Student: What is the starting design, and how does it sit on its target?

Tutor: It is a nanobody against a Rho termination factor N-terminal domain-containing protein from Paenibacillus. The structures and binding effects discussed here are all computed, and none is measured.

Student: So these are the chains, each numbered sequentially, without antibody numbering.

Target: MKVTLTNSAKYGGEFHIKGQEIEVEPKHVPGLIADKVISPDTEVPEEPVETDVNKMNLAQLKDYAEQNSIDLAGATKKEDVLAAIVKAGEGNGTEPQGNAADQA

Nanobody: QVKLQESGGGLVQPGESLTLSCAVSVRFFYNYDLGWYRQAPGKQREMVASITSGGRIDYLDSVKGRFTVSRDNTKNTVKLQMNSLKPEDTAIYYCNAELPRPYYTIVYWGQGTQVTVSS

Predicted starting complex, target first:
């Protein structure tokens, strides 16, 4: 995406000056805003989230299970993790709300 | 605001020496990579010397053995000792301060100081 610099920077190995328009990767935009290299008014792009569990890779499946409080029962392989997620979806029960990690 | 102020430029004869100094107005100066760049008329700006926050030093090949870069983290200064100056060293010298980030580097430049080595 195209952004305009509010401070000089090195990006992609090249020097760029204040006021120059450059092409940046969308994932870098939050850092560029925080460092005041581009305007705080720059829209932060949201990365598309895969919602079809059959298209997710192992890392995405684990994140999906964690966000939805699905117990993987020790599953570590993609097919086993996917099976646990599918099984939990059949139940449609109340999701657990408790979290033991929040301790003083 | 980050401010870089060079000093020590001037007119000299070949074989003479100059010391450039740059005062860098920042908090946590020790986190910055520092350097000296130069630009002669009609040429691209080139790195002359650099000194990282960790103390790694690099030089342009044509100035090795003649130029020495140093930093003083208590005075927030970077210096360039230039010995055995040649007419080819004539340029505007810029102080540079860089703050590395994971995917880019924040860059600050000084105004530049003229170094002229008469022929």
């Amino acid at each position: 995406m195209k952004v305009t610099l509010t401070n000089s920077a090195k990006y992609g190995g090249e020097f760029h000056i204040k006021g120059q328009e450059i092409e940046v990767e969308p994932k870098h935009v939050p850092g560029l805003i925080a460092d005041k290299v581009i305007s705080p008014d720059t829209e932060v792009p949201e990365e598309p989230v895969e919602t079809d569990v059959n298209k997710m890779n192992l890392a995405q499946l684990k994140d999906y299970a964690e966000q939805n409080s699905i117990d993987l029962a020790g599953a570590t392989k993609k097919e086993d993790v996917l099976a646990a997620i599918v099984k939990a979806g059949e139940g449609n029960g109340t999701e657990p709300q408790g979290n033991a990690a929040d301790q003083a | 605001q980050v401010k870089l102020q060079e000093s020590g430029g001037g007119l000299v004869q070949p074989g003479e020496s100059l010391t450039l100094s740059c005062a860098v107005s920042v908090r946590f100066f020790y986190n910055y990579d520092l350097g000296w760049y130069r630009q002669a008329p009609g040429k691209q700006r080139e790195m002359v010397a650099s000194i990282t926050s960790g103390g790694r030093i690099d030089y342009l090949d044509s100035v090795k053995g003649r130029f020495t870069v140093s930093r003083d983290n208590t005075k927030n200064t970077v210096k360039l000792q230039m010995n055995s100056l040649k007419p080819e060293d004539t340029a505007i010298y810029y102080c540079n301060a860089e703050l590395p980030r994971p995917y880019y580097t924040i860059v600050y430049w000084g105004q530049g100081t003229q170094v002229t080595v008469s022929s």

Tutor: Yes, and CDR3 makes most of the contacts. Its T105 and V107 pair backbone to backbone with target K10 and S8, along a strand. Binder Y103, Y104 and I106 lie against the target's helical stretch around H28 to D35. Binder E98 and R101 form salt bridges with target K10 and D35, respectively, while framework residues Y37 and W109 rest on target F15.

Student: What does Y108->S do in the binder's CDR3?

Tutor: The variant ranks lower than the start. Y108 leans on target N7, whereas serine makes no lasting contact, and binder V107 loses its backbone hydrogen bond to N7. Serine is probably too short to replace the ring.

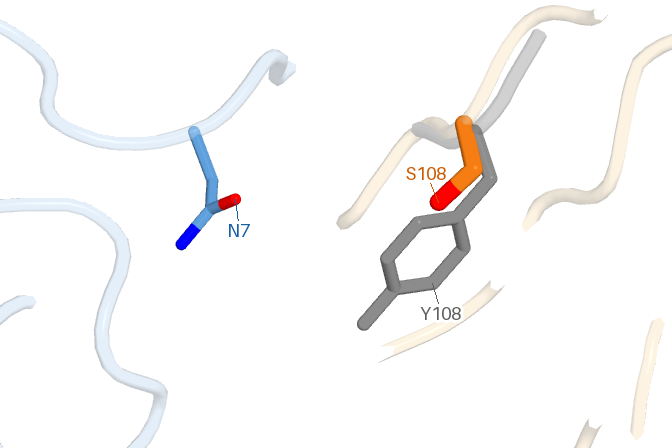
Y108->S beside target N7, with the old side chain gray, the new one orange and target residues blue. In every panel, a dashed line is a polar contact in that particular model; the discussion ignores those that don't recur across predictions.

Student: What about its neighbor, with V107->H?

Tutor: That is predicted to weaken binding greatly. Besides its backbone bonds, V107 nestles against target S8, A9, K10 and F15. The variant cannot be placed reliably, so I can only infer that a larger, polar ring fits this spot badly.

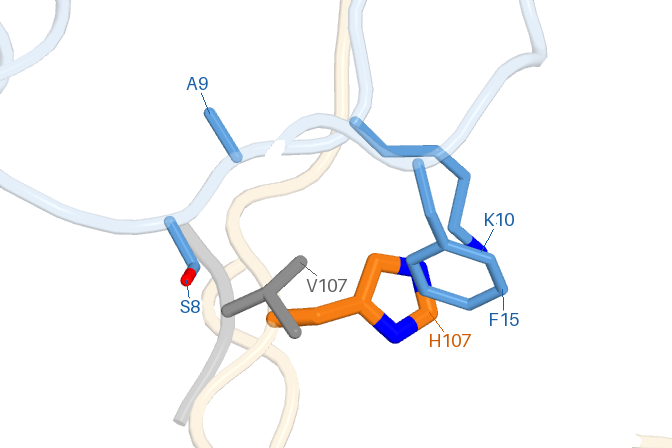
V107->H laid onto the earlier pose, near target S8, A9, K10 and F15.

Student: And Y104->R, on the side facing the helix?

Tutor: It ranks far lower. Y104 touches target Y11, G31, L32 and D35, hydrogen bonding to D35 and the backbone of G31 and L32. Arginine might seem a partner for D35, but no dependable arrangement emerges. The broad aromatic face may matter more than charge.

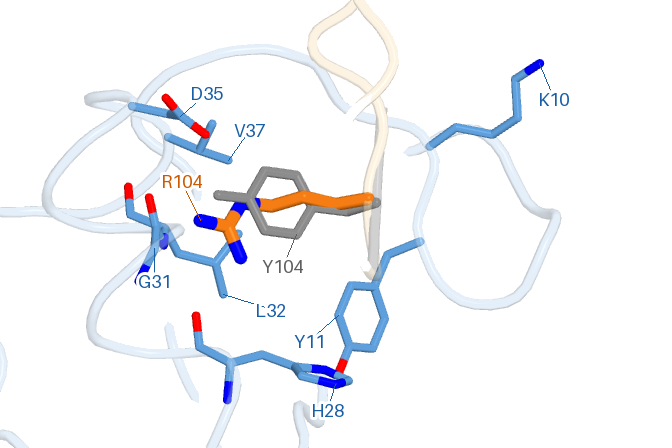
Y104->R overlaid on the earlier pose, among target Y11, G31, L32 and D35.

Student: How does the uncharged Y104->Q fare?

Tutor: This too is expected to be a much weaker binder, and its placement is uncertain. Glutamine can form hydrogen bonds, but presumably cannot cover target Y11 and L32 as tyrosine does.

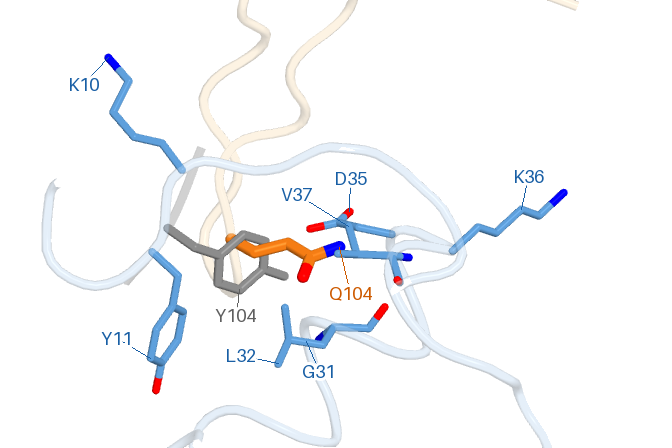
Y104->Q superimposed on the earlier pose, with target Y11, G31, L32 and D35.

Student: What happens with V107->L?

Tutor: The predicted effect is strongly negative, with no trustworthy model of the complex. Leucine is hydrophobic like valine, so together with histidine it suggests that shape matters against target A9 and F15. Valine is compact, and its branching next to the backbone suits strand pairing.

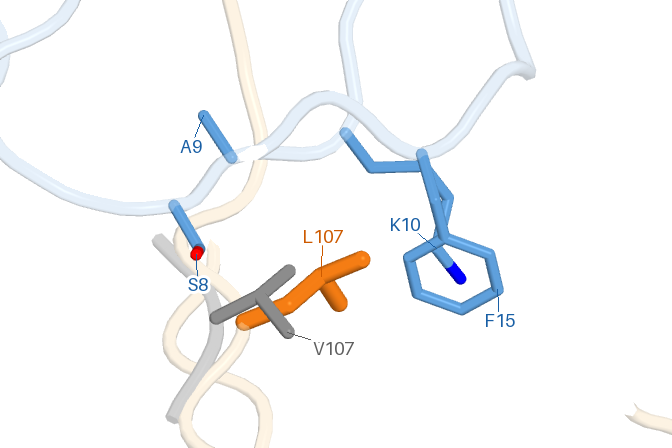
V107->L set onto the earlier pose, beside target S8, A9, K10 and F15.

Student: How about Y104->W?

Tutor: It ranks higher and becomes the current lead. Tryptophan keeps the contacts with target Y11, G31 and L32 and the hydrogen bond to D35, and it also reaches H28. It gives up tyrosine's bonds to the target backbone and its close packing with D35, while binder T105 replaces V107 against the target's K10. The wider ring probably covers the helix well enough to outweigh those losses.

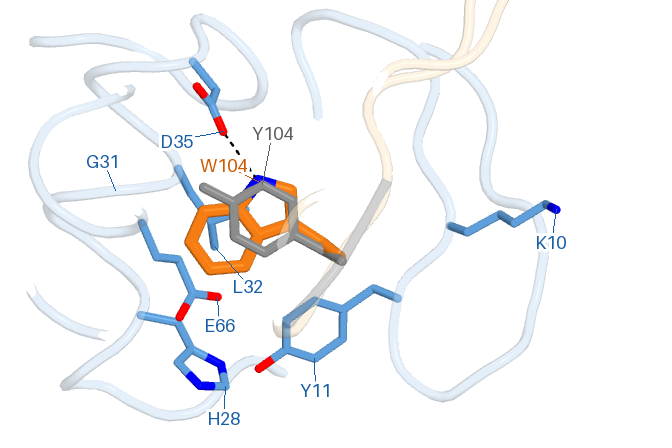
Y104->W with the old binder laid onto the new pose, showing target Y11, H28, G31, L32 and D35.

Student: With W104 in place, what does Y108->L do?

Tutor: The predicted effect is about neutral, so the current lead keeps Y108. Leucine has no consistent contact with the target, the binder settles differently, and V107 loses its hydrogen bond to target N7. Serine suffers similar losses and ranks lower, so the contacts don't explain why leucine is tolerated.

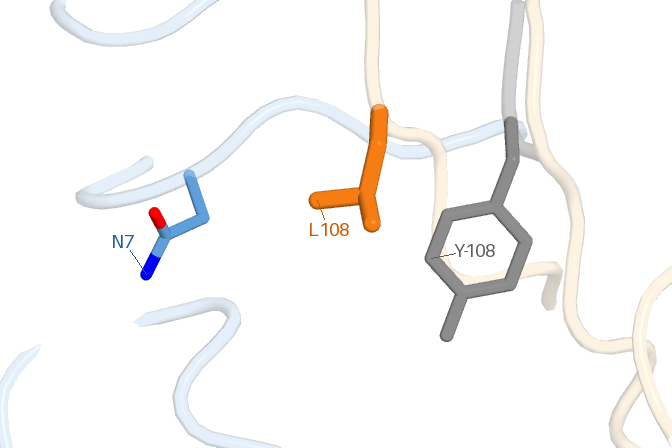
Y108->L next to target N7.

Student: And W104->T?

Tutor: The variant ranks far below the current lead. Threonine touches target L32 and hydrogen bonds to the K10 backbone, but loses tryptophan's contacts with Y11, H28, G31 and D35. The binder moves, and its Y108 leaves target N7. A small side chain apparently cannot fill the space that the rings occupy.

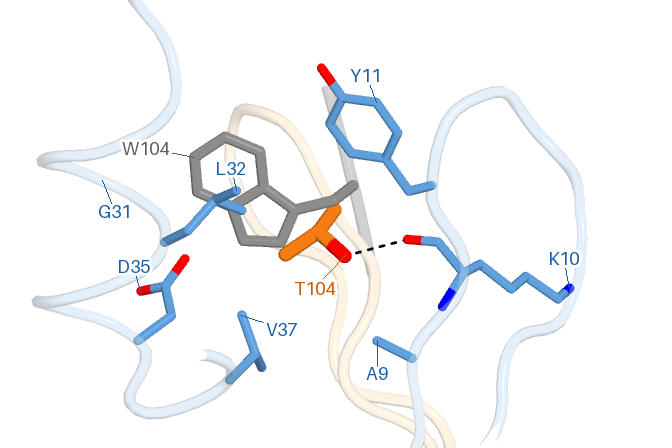
W104->T amid target K10, Y11, G31, L32 and D35.

Student: What about E98->P, earlier in CDR3?

Tutor: It is predicted to weaken binding sharply, and the model finds no convincing way to seat the binder. Proline cannot make glutamate's salt bridge with target K10, and it also constrains the backbone. Either could be responsible.

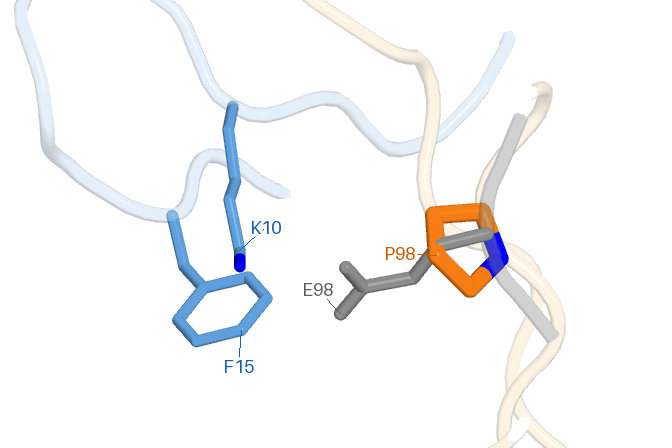
E98->P laid over the earlier pose, near target K10 and F15.

Student: How does R101->G compare?

Tutor: It is expected to be a weaker binder. Arginine lies against target D35 and pairs with its charge, while glycine holds on to nothing. The binder repositions and its E98 now nestles against target K10 and F15, evidently without making up for the lost salt bridge.

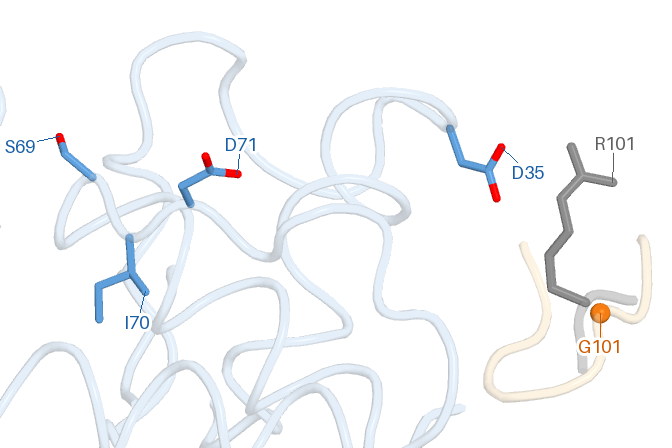
R101->G in the vicinity of target D35.

Student: What is the effect of I106->T?

Tutor: The predicted effect is negative, and large. In the current lead, I106 rests against target D35, and it sits between the binder's two strand-pairing residues. The variant's position is unresolved, but threonine keeps the branching while being smaller and more polar, so nonpolar bulk probably matters here.

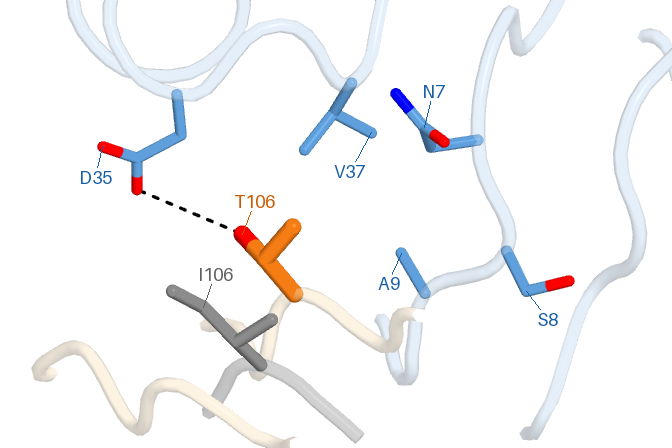
I106->T with target N7, S8, A9, D35 and V37.

Student: And Y108->W?

Tutor: This swap is predicted to strengthen binding, so the current lead now carries both W104 and W108. Where tyrosine simply leans on target N7, tryptophan hydrogen bonds to it, plausibly through its ring NH. That bond may explain the gain, which comes even though binder T105 stops pressing against target K10.

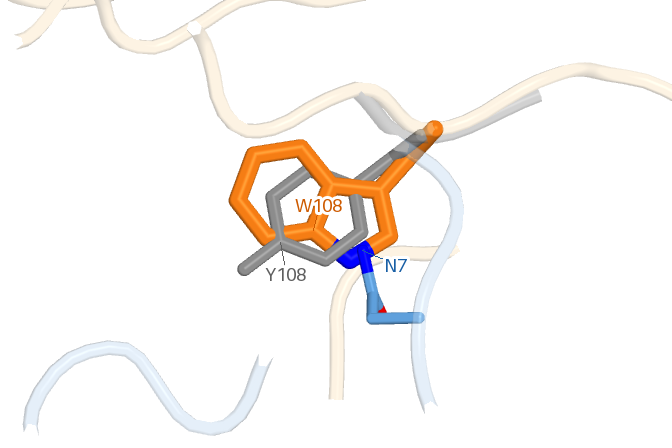
Y108->W alongside target N7.

Student: From there, what does W108->V give?

Tutor: A variant that ranks much lower. Valine loses the hydrogen bond to target N7 and finds no stable contact in its place. Binder V107 also loses its bond to N7 and I106 leaves target V37, though binder E98 gains contact with target F15. The large ring may help hold the neighboring stretch of CDR3 in position.

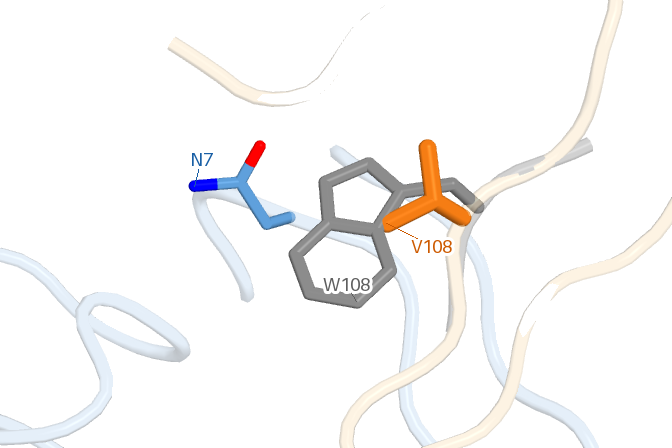
W108->V close to target N7.

Student: What about R101->Y?

Tutor: It is expected to be a far weaker binder. Tyrosine still touches target D35, and binder W104 now lies against that residue too, but the salt bridge is gone. Together with glycine, this suggests that positive charge matters here. The contacts don't show why tyrosine's penalty is the larger one.

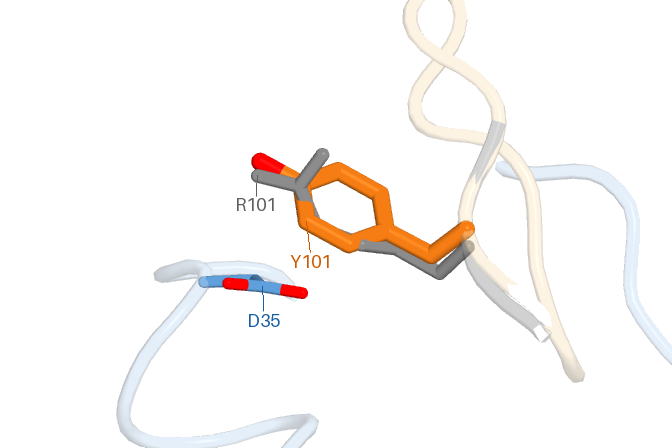
R101->Y facing target D35.

Student: How does I106->H turn out?

Tutor: Its rank drops steeply, and no reliable complex is predicted. In the current lead, isoleucine fits against target D35 and V37. Histidine is larger than threonine but also polar, so both results point toward a hydrophobic, aliphatic side chain.

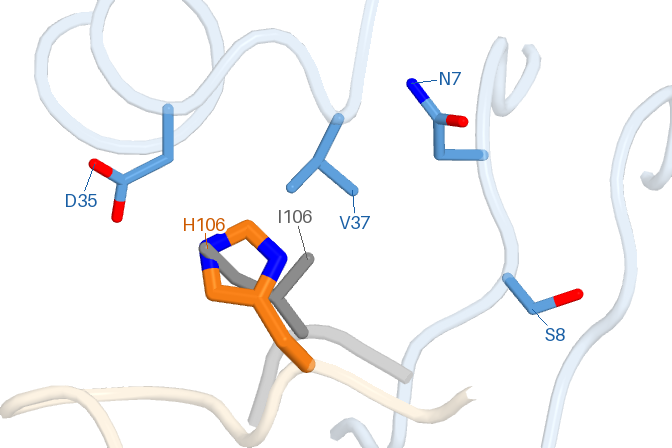
I106->H with target N7, S8, D35 and V37.

Student: What happens with N96->Q, at the base of CDR3?

Tutor: The predicted effect is negative. Asparagine only grazes target F15, and the longer glutamine does the same, so the contacts don't account for the decline.

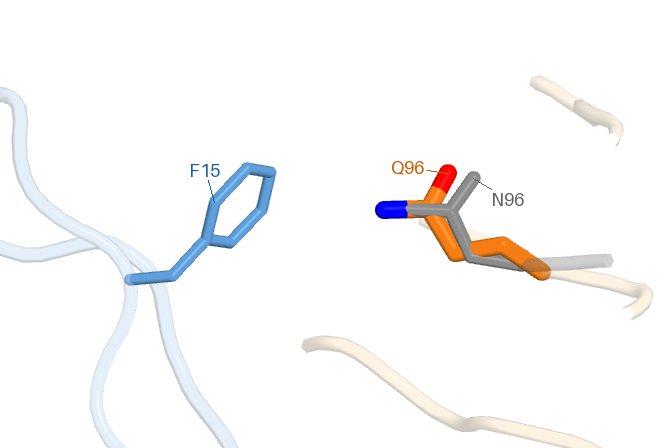
N96->Q near target F15.

Student: And T105->Q?

Tutor: It is predicted to weaken binding. Glutamine keeps the backbone hydrogen bond with target K10 and adds packing against that residue, but binder W108 loses its bond to target N7. Threonine's preference for strands may keep this segment better aligned.

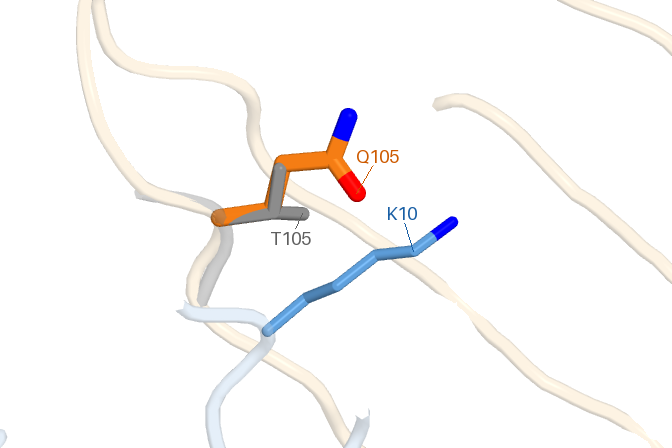
T105->Q beside target K10.

Student: Which design is best overall?

Tutor: The one carrying Y104->W and Y108->W. It ranks far higher than the start, and its interface is predicted with confidence.

Final sequence: QVKLQESGGGLVQPGESLTLSCAVSVRFFYNYDLGWYRQAPGKQREMVASITSGGRIDYLDSVKGRFTVSRDNTKNTVKLQMNSLKPEDTAIYYCNAELPRPYWTIVWWGQGTQVTVSS

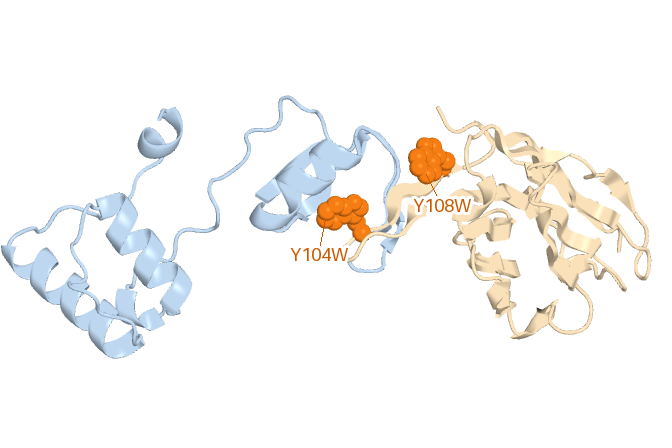
The whole final complex, with the target pale blue, the binder pale orange and the side chains that differ from the start as orange spheres.

Student: So what does this target want from a binder?

Tutor: The predictions favor a CDR3 that pairs its backbone with target S8 and K10 while covering the nearby helix. Binder position 104 needs a broad aromatic ring against target Y11, H28, G31 and L32, with tryptophan the best of those tried. Tryptophan is also preferred at binder 108, where it hydrogen bonds to target N7.

Between them, the predictions favor keeping the binder's branched run: T105 for strand pairing, hydrophobic I106 against target D35 and V37, and compact V107 against target A9 and F15. They also favor E98 opposite target K10, R101 opposite target D35, and asparagine over glutamine at 96. Binder Y37, Y103 and W109 add aromatic contacts, but no variant tests them.

The swaps to avoid, by these predictions, are non-aromatic residues at 104, polar ones at 106, larger ones at 107, small ones at 108, and those that remove either salt bridge.